Reading a minibinder's interface with an ester cyclase

A lone tryptophan stands out in the site considered here, on an ester cyclase from the Terrabacteria group. It lies on a strand, in a surface of mixed nonpolar and charged side chains that also takes in loops and a stretch of helix.

The target sequence is: MGGDSLLERWFAAGDEGDLDAFDDLLHPDVVVHAPMGLSTEGPDAEKAVWRDALRAMPDIRHDLQEVISLGSTIAARAVVTGTLQGDFAGISANGKSFRIDQGLFAHVREDKIVEAWEIADTASLLRQLGALPE

The starting binder, 93 residues long, is: SAAAAKEYVEALLRLIFALGRDNGLTTEETKEFLKENAPLFEELEKQAEENKDDEAKLLEIYLEMEFELMPAAFALVKELKRRADADADGDNN

Predicted starting complex, target first:
């Protein structure tokens, strides 16, 4: 087994702010399905979401816990941590920190990610940030 | 929005059924897997219909659906990987 999977490389590059690396990892036709209105089409839209996330949560980290490759699919479990220091995804900055579980799934074509799913514990995130109604 | 959360749940379901189909499961086998591994999903669907006019409650229900499907999707990948590894080992023998 070689080095890190495309999924591991993608999120490591994102956490490090190396967003130009996305061009080597994401297919030009990529579609990323994400909660909270954060779905994107194309690498430039995905870079824009990550740029905004890094601005709002400069300490964000995606710690991939278990990574499985099945044919052209890569699946992972991750623990995501951060502190909301700027407005993001419709949530006003409040300086609160969070820790949630996330599922990540990627379909690979031509040695690049062409479709991905980010499954977050969104209810828990919103509650930790004080944004979910009672 | 609840509409965006609904579209996301639909995308997750498409992922799950595509995983099954691409790895040799019938639609019915994938449905049975979901019943076993996301047992609250059908009740959540019923609750979503019952609350379709309450935007805040509907959003909460779709967020619960997302979380109910997450472990099921991962469990499916693990099971399909297990089957693929077993077939490859048998083919090598």
């Amino acid at each position: 087994m070689g080095g890190d999977s495309l999924l591991e490389r993608w999120f490591a590059a994102g956490d490090e702010g190396d967003l130009d690396a996305f061009d080597d990892l994401l297919h030009p036709d990529v579609v990323v399905h994400a909660p909270m209105g954060l779905s994107t089409e194309g690498p430039d839209a995905e870079k824009a979401v990550w740029r905004d996330a890094l601005r709002a949560m400069p300490d964000i980290r995606h710690d991939l816990q278990e990574v499985i490759s099945l044919g052209s699919t890569i699946a992972a479990r991750a623990v995501v941590t951060g502190t909301l220091q700027g407005d993001f995804a419709g949530i006003s900055a409040n300086g609160k920190s969070f820790r949630i579980d996330q599922g990540l799934f990627a379909h690979v074509r031509e040695d690049k990610i062409v479709e991905a799913w980010e499954i977050a514990d969104t209810a828990s995130l919103l509650r930790q940030l004080g944004a979910l109604p009672e | 929005s609840a509409a965006a959360a609904k579209e996301y749940v639909e995308a997750l379901l498409r992922l799950i059924f595509a995983l099954g189909r691409d790895n040799g499961l019938t639609t019915e086998e994938t449905k049975e897997f979901l019943k076993e591994n996301a047992p609250l999903f059908e009740e959540l669907e019923k609750q979503a219909e019952e609350n379709k006019d309450d935007e805040a409650k509907l959003l909460e229900i779709y967020l619960e659906m997302e979380f109910e499907l997450m472990p099921a999707a991962f469990a499916l990948v693990k099971e399909l990987k297990r089957r693929a590894d077993a077939d490859a080992d048998g083919d090598n023998n």

Nothing here has been assayed: structures and effects on binding alike are a model's predictions. The binder meets the target with its first and fourth helices. Each mutant is made from, and compared with, the best design so far, called the reference.

I'm curious: does Y8H, in the binder's first helix, leave the target bound more firmly in the model than the starting design does? Prediction: yes, far more firmly. The tyrosine rests against target H33, A34, P35 and I119 and hydrogen bonds to the backbone of E118 and I119. Histidine gives up I119 but keeps the rest. A smaller polar ring may fit more comfortably beside this loop, though the contacts alone do not explain so large a gain. This mutant becomes the reference.

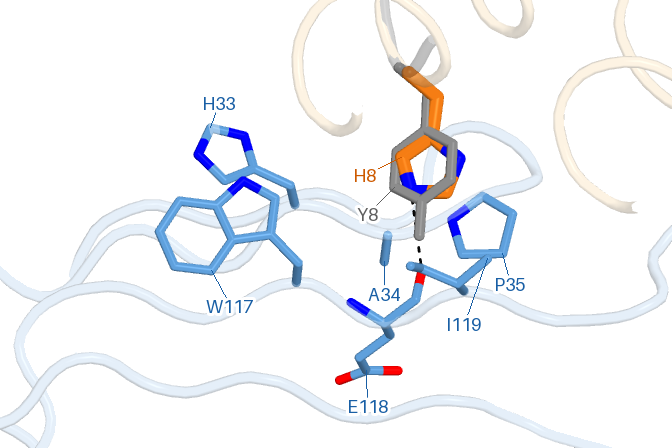
Y8H beside target H33, A34, P35, E118 and I119, with the old side chain gray, the new one orange and target residues blue. These views use one predicted model apiece and draw its polar contacts as dashes; the text counts only contacts that most of the models share.

Does F74V, in the fourth helix, strengthen the binder's modelled hold on the target? Prediction: no, binding gets weaker. Phenylalanine spreads across target E66, I68, A75, A76, R77 and F105, whereas valine reaches only F105. The short, branched side chain probably leaves too much of this strand surface uncovered, and the binder keeps F74.

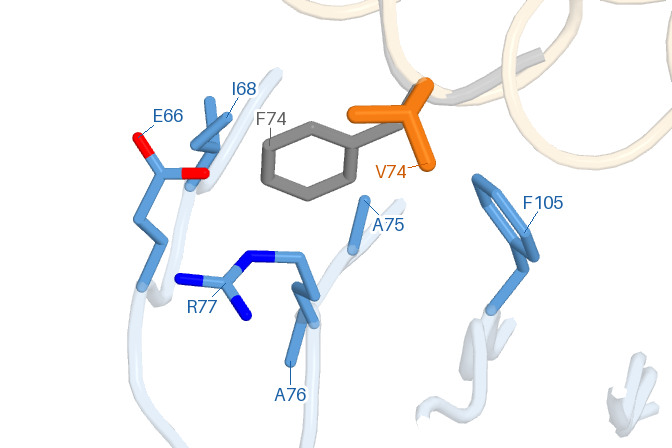
F74V with target E66, I68, A75, A76, R77 and F105.

Up, down or flat: how does F74M affect computed binding? Prediction: flat. Methionine loses target E66 and I68 but still lies against A75, A76, R77 and F105. Set beside the valine result, this suggests that nonpolar reach matters more here than an aromatic ring. The reference is unchanged.

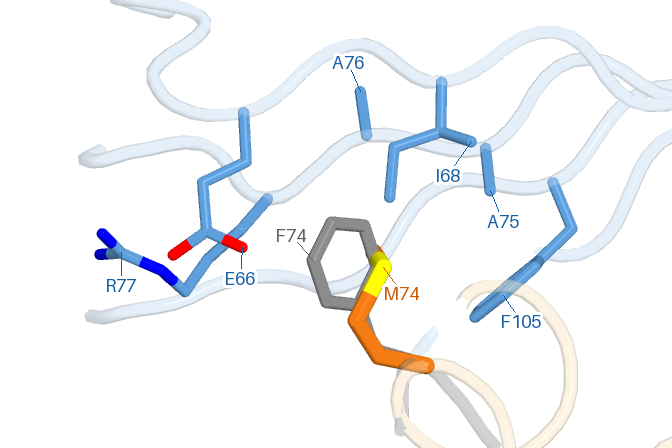
F74M with target E66, I68, A75, A76, R77 and F105.

Is F67K, also in the fourth helix, expected to hurt binding? Prediction: no, it helps. Both side chains lie against target D121, and in the mutant, binder E66 also touches target A120 and hydrogen bonds to its backbone. A flexible, polar residue plausibly suits the aspartate's surroundings better than a greasy ring, although no salt bridge appears. F67K joins Y8H in the reference.

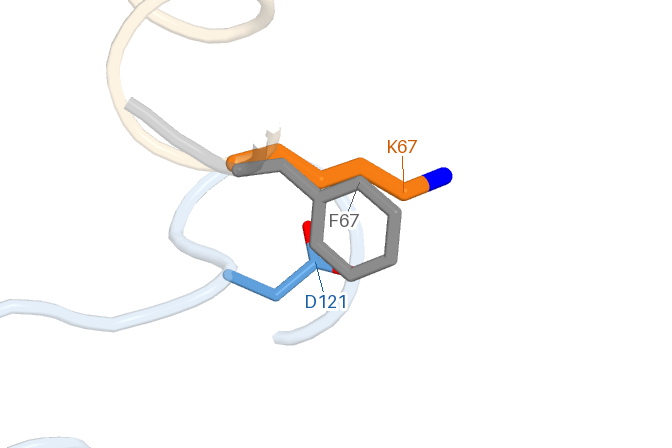
F67K next to target D121.

What does L12A, in the first helix, do to predicted affinity for the target? Prediction: it raises it. Leucine touches target W117 and I119, and alanine only I119. Elsewhere, binder E64 gains a salt bridge to target R127, and binder K78 settles against target E66. Removing bulk may let the whole binder seat a little differently. L12A is carried forward with Y8H and F67K.

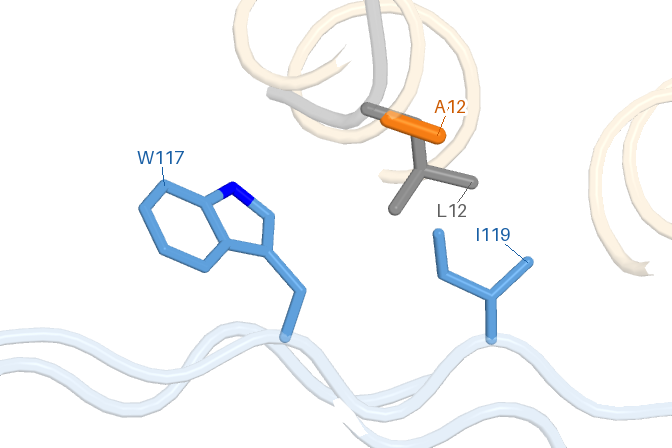
L12A beside target W117 and I119.

Would the neighbouring mutation A11Y be likely to compromise the modelled hold? Prediction: unlikely; the hold probably stays the same. Like alanine, tyrosine touches target H33 and uses its own backbone to hydrogen bond to W117. The large ring finds no new partner, and the reference retains alanine.

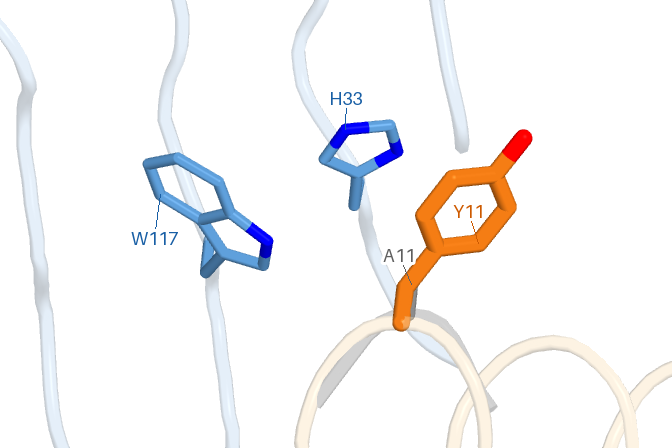
A11Y beside target H33 and W117.

Does K78R, in the fourth helix, leave the target bound more firmly in the model than the reference does? Prediction: no, about as firmly. Arginine preserves lysine's salt bridge to target E66 and its contact with I68, but it packs less against that glutamate and brings its charge near the similarly positive target R77. Either basic residue seems to serve, and lysine stays.

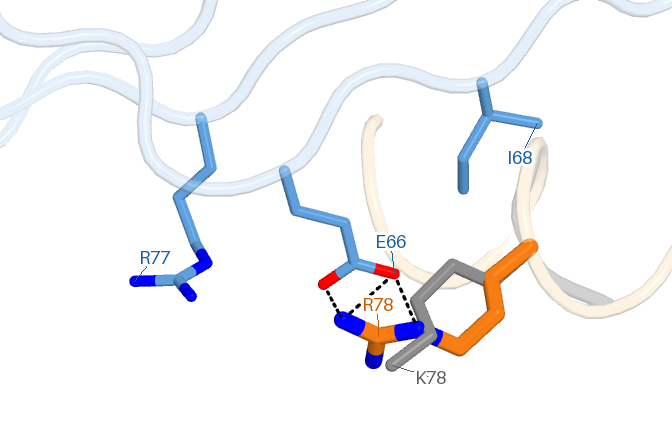
K78R among target E66, I68 and R77.

Does A12V strengthen the computed grip on the target? Prediction: no, binding stays roughly where it was. Valine, like alanine, touches only target I119. Binder N23 gains contact with target L70, while binder E64 loses its bridge to target R127. Position 12 appears to accommodate small side chains better than the longer leucine, and alanine remains.

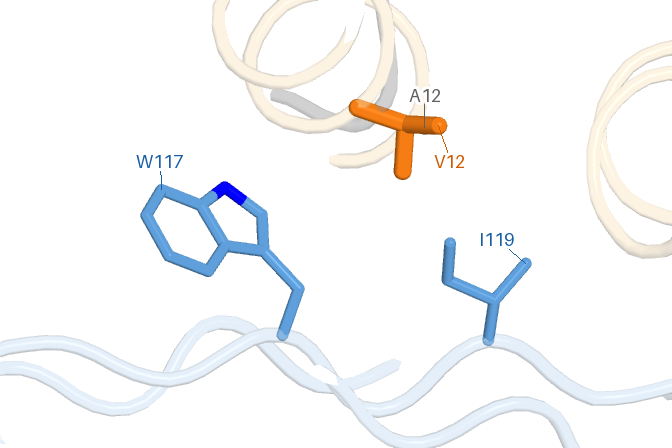
A12V next to target I119.

Up, down or flat: where does A11N send modelled binding? Prediction: flat. Asparagine keeps alanine's contacts with target H33 and W117 and adds a hydrogen bond to H33. A polar group must give up bonds to water to make such a link, which may be why it earns nothing. The mutation is not kept.

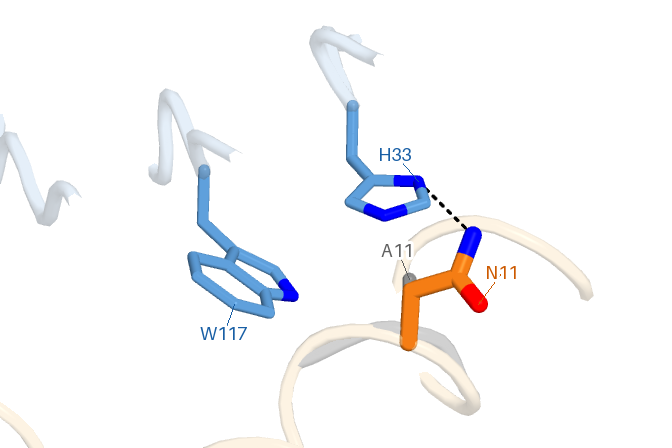
A11N beside target H33 and W117.

Does K81M, toward the end of the fourth helix, hurt predicted binding? Prediction: no, binding is essentially unchanged. Lysine leans on target I68 and hydrogen bonds to the backbone of S69. Methionine keeps I68 and exchanges that bond for contact with target L70. Meanwhile binder M70 picks up target G103, and binder K78 packs less against target E66. The gains and losses seem to cancel, and K81 stays.

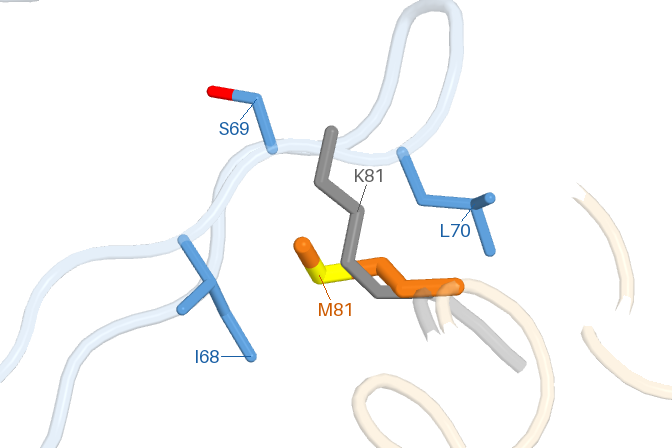
K81M along target I68, S69 and L70.

What does A11D do to computed affinity? Prediction: it leaves it about the same. Aspartate adds a hydrogen bond to target H33 while preserving the packing there and the bond to W117. Since that last bond comes from the binder's backbone, it plausibly survives very different side chains at position 11. Alanine again stays.

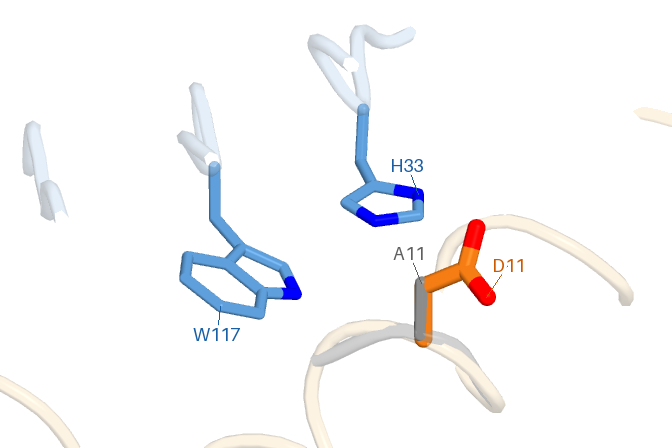
A11D beside target H33 and W117.

Would E66D, in the binder's fourth helix, be expected to compromise the hold? Prediction: unlikely; it probably stays as it is. Glutamate touches target A120 and hydrogen bonds to its backbone and to T122. The shorter aspartate loses these and meets target I119 instead. Binder H8 also reaches I119, and binder M70 shifts from target A120 to G103. The lost bonds may be worth little, or the new packing may compensate. The reference keeps glutamate.

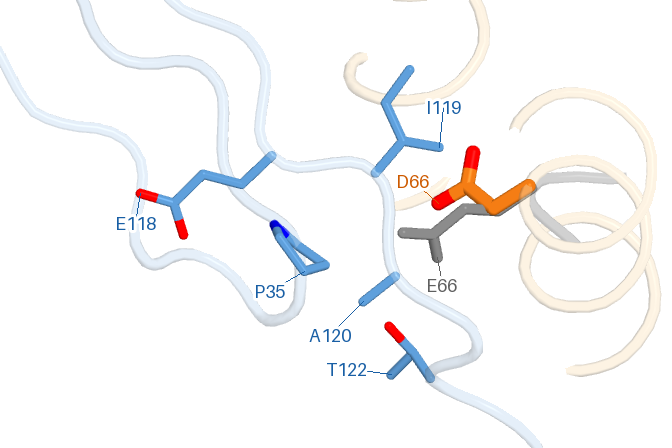
Binder E66D near target I119, A120 and T122.

I wonder whether E64Y, in the same helix, leaves the modelled target more firmly bound: does it? Prediction: no, about as firmly. The salt bridge to target R127 gives way to a hydrogen bond and packing against that arginine. Binder K67 now bridges to target D121, and binder N23 touches target L70. This looks like an even exchange, and it is not adopted.

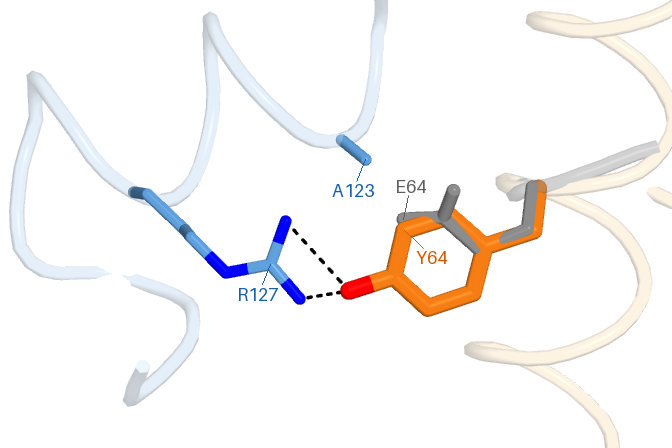
E64Y near target A123 and R127.

Does L19I, in the first helix, strengthen the predicted hold? Prediction: no, it stays roughly level. Leucine touches target T73, while isoleucine, which branches closer to the backbone, has no lasting partner. Binder N23 gains target L70, binder E64 loses its bridge to target R127, and binder K78 packs less against target E66. The T73 contact appears dispensable, though leucine stays in the reference.

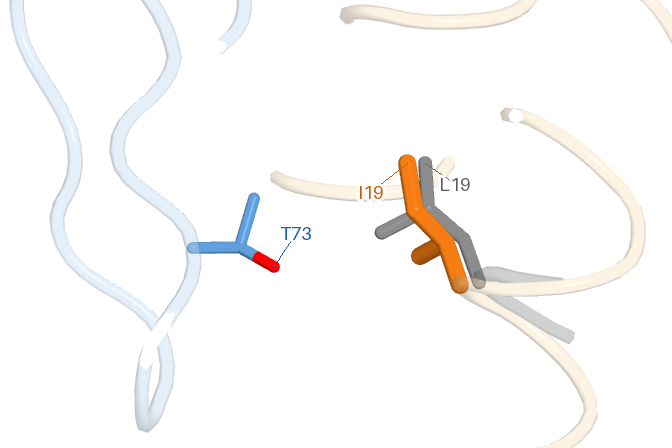
L19I near target T73.

Up, down or flat: how does M70Y, in the binder's fourth helix, affect computed binding? Prediction: flat. Methionine lies over target D101, Q102, I119 and A120. Tyrosine covers much the same ground, swapping Q102 for D121, and binder N23 gains target L70. Either large side chain seems able to cover this patch, and methionine is retained.

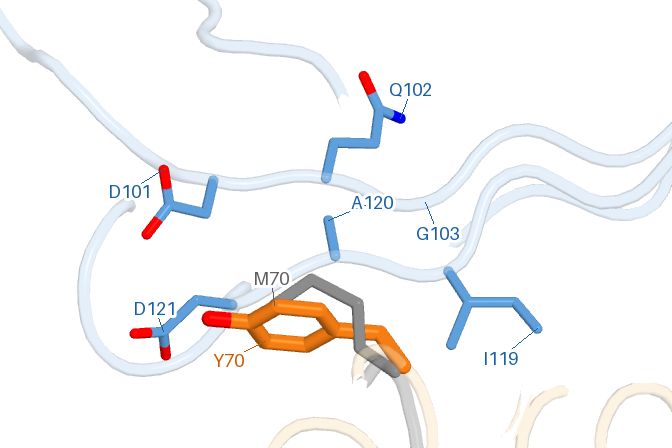
M70Y among target D101, Q102, G103, I119, A120 and D121.

Does the charge reversal E64K hurt modelled binding? Prediction: no, it is essentially unchanged. The salt bridge to target R127 disappears and lysine finds no consistent contact, while binder N23 meets target L70. The bridge probably contributes little, as is common for ion pairs open to water, so it is also a doubtful explanation for the gain from L12A. Glutamate stays.

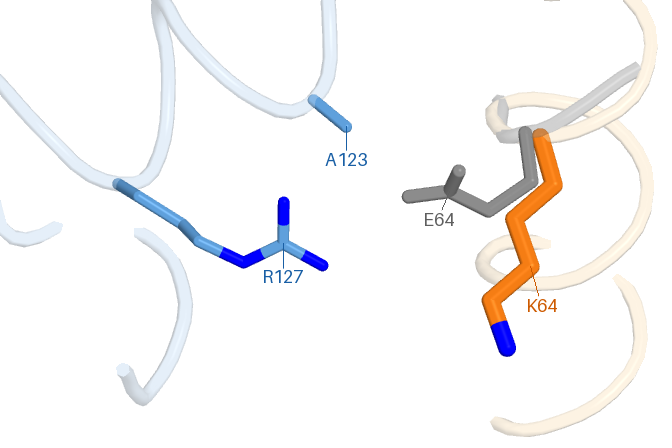
E64K near target A123 and R127.

What does K67E do to expected affinity? Prediction: it leaves it about where it was. Glutamate still lies against target D121, despite their like charges. Binder E64 loses its bridge to target R127, binder N23 gains target L70, and binder M70 moves from target A120 to G103. With both charges faring alike, the benefit of F67K more likely comes from replacing the ring with a polar chain than from attraction to D121. Lysine remains.

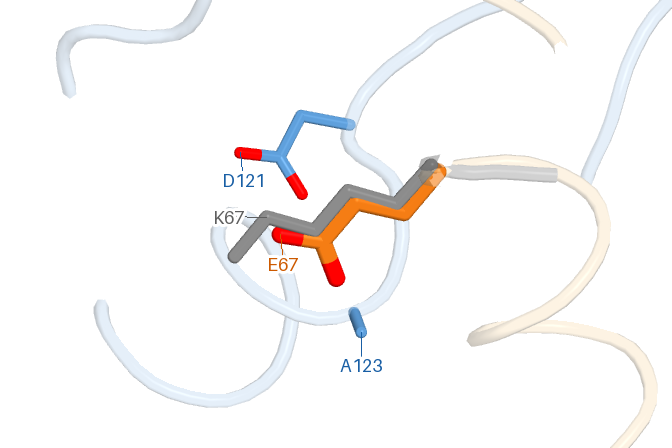
K67E beside target D121 and A123.

Would A86D, late in the fourth helix, be likely to compromise the computed hold? Prediction: unlikely; the hold probably stays the same. Neither residue makes a lasting contact with the target, so the added charge presumably has little to act on. The reference does not change.

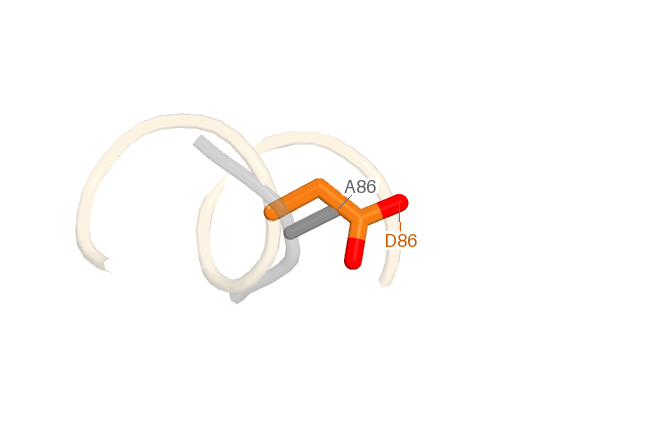
A86D, with no target residue near enough to be drawn.

Does L80Y, in the same helix, leave the target more firmly bound in the model? Prediction: no, about as firmly. Leucine rests on target L70, which tyrosine only grazes. Binder M70 trades target D101 and A120 for G103, and binder E64 loses its bridge to target R127. The contacts do not show why these losses go unpunished. Leucine is kept.

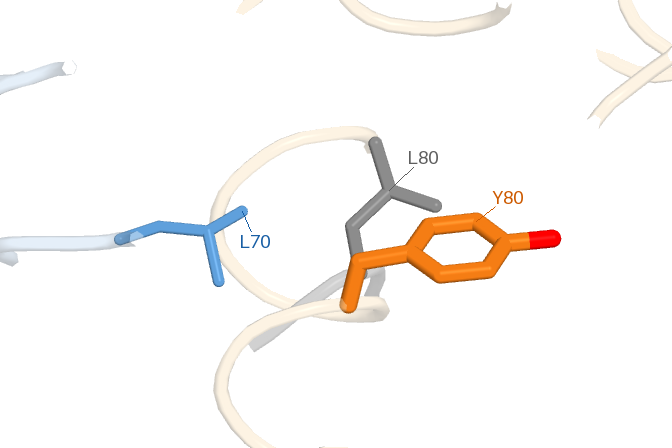
L80Y next to target L70.

The best design overall carries Y8H, L12A and F67K. It is predicted to bind far better than the start, and its interface is modelled with confidence.

Its sequence is: SAAAAKEHVEAALRLIFALGRDNGLTTEETKEFLKENAPLFEELEKQAEENKDDEAKLLEIYLEMEKELMPAAFALVKELKRRADADADGDNN

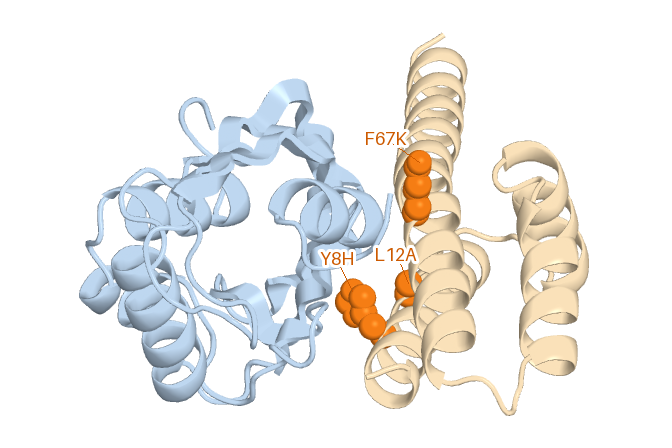
The whole final complex, with the target pale blue, the binder pale orange and the side chains changed by Y8H, L12A and F67K as orange spheres.

On the binder's first helix, the predictions favor histidine over tyrosine at position 8, against target H33, A34 and P35 and bonded to the backbone of E118. They favor alanine or valine over leucine at position 12, beside target I119. Position 11 bonds to target W117 through its backbone and accepts every side chain tried.

On the fourth helix, they favor a long nonpolar residue, phenylalanine or methionine, at position 74, spanning target A75, A76, R77 and F105. Position 67, beside target D121, does well with a flexible side chain of either charge. Position 70 accepts methionine or tyrosine, and position 78 either lysine or arginine opposite target E66. Binder L15, L63, A73 and V77 supply further nonpolar contact, but are never varied, so their preferences remain open.

The choices to avoid, by these predictions, are tyrosine at binder position 8, leucine at 12, phenylalanine at 67 and a side chain as short as valine at 74. An extra hydrogen bond to target H33 or a salt bridge to R127 makes little computed difference, so this target appears chiefly to reward side chains of suitable size and polarity.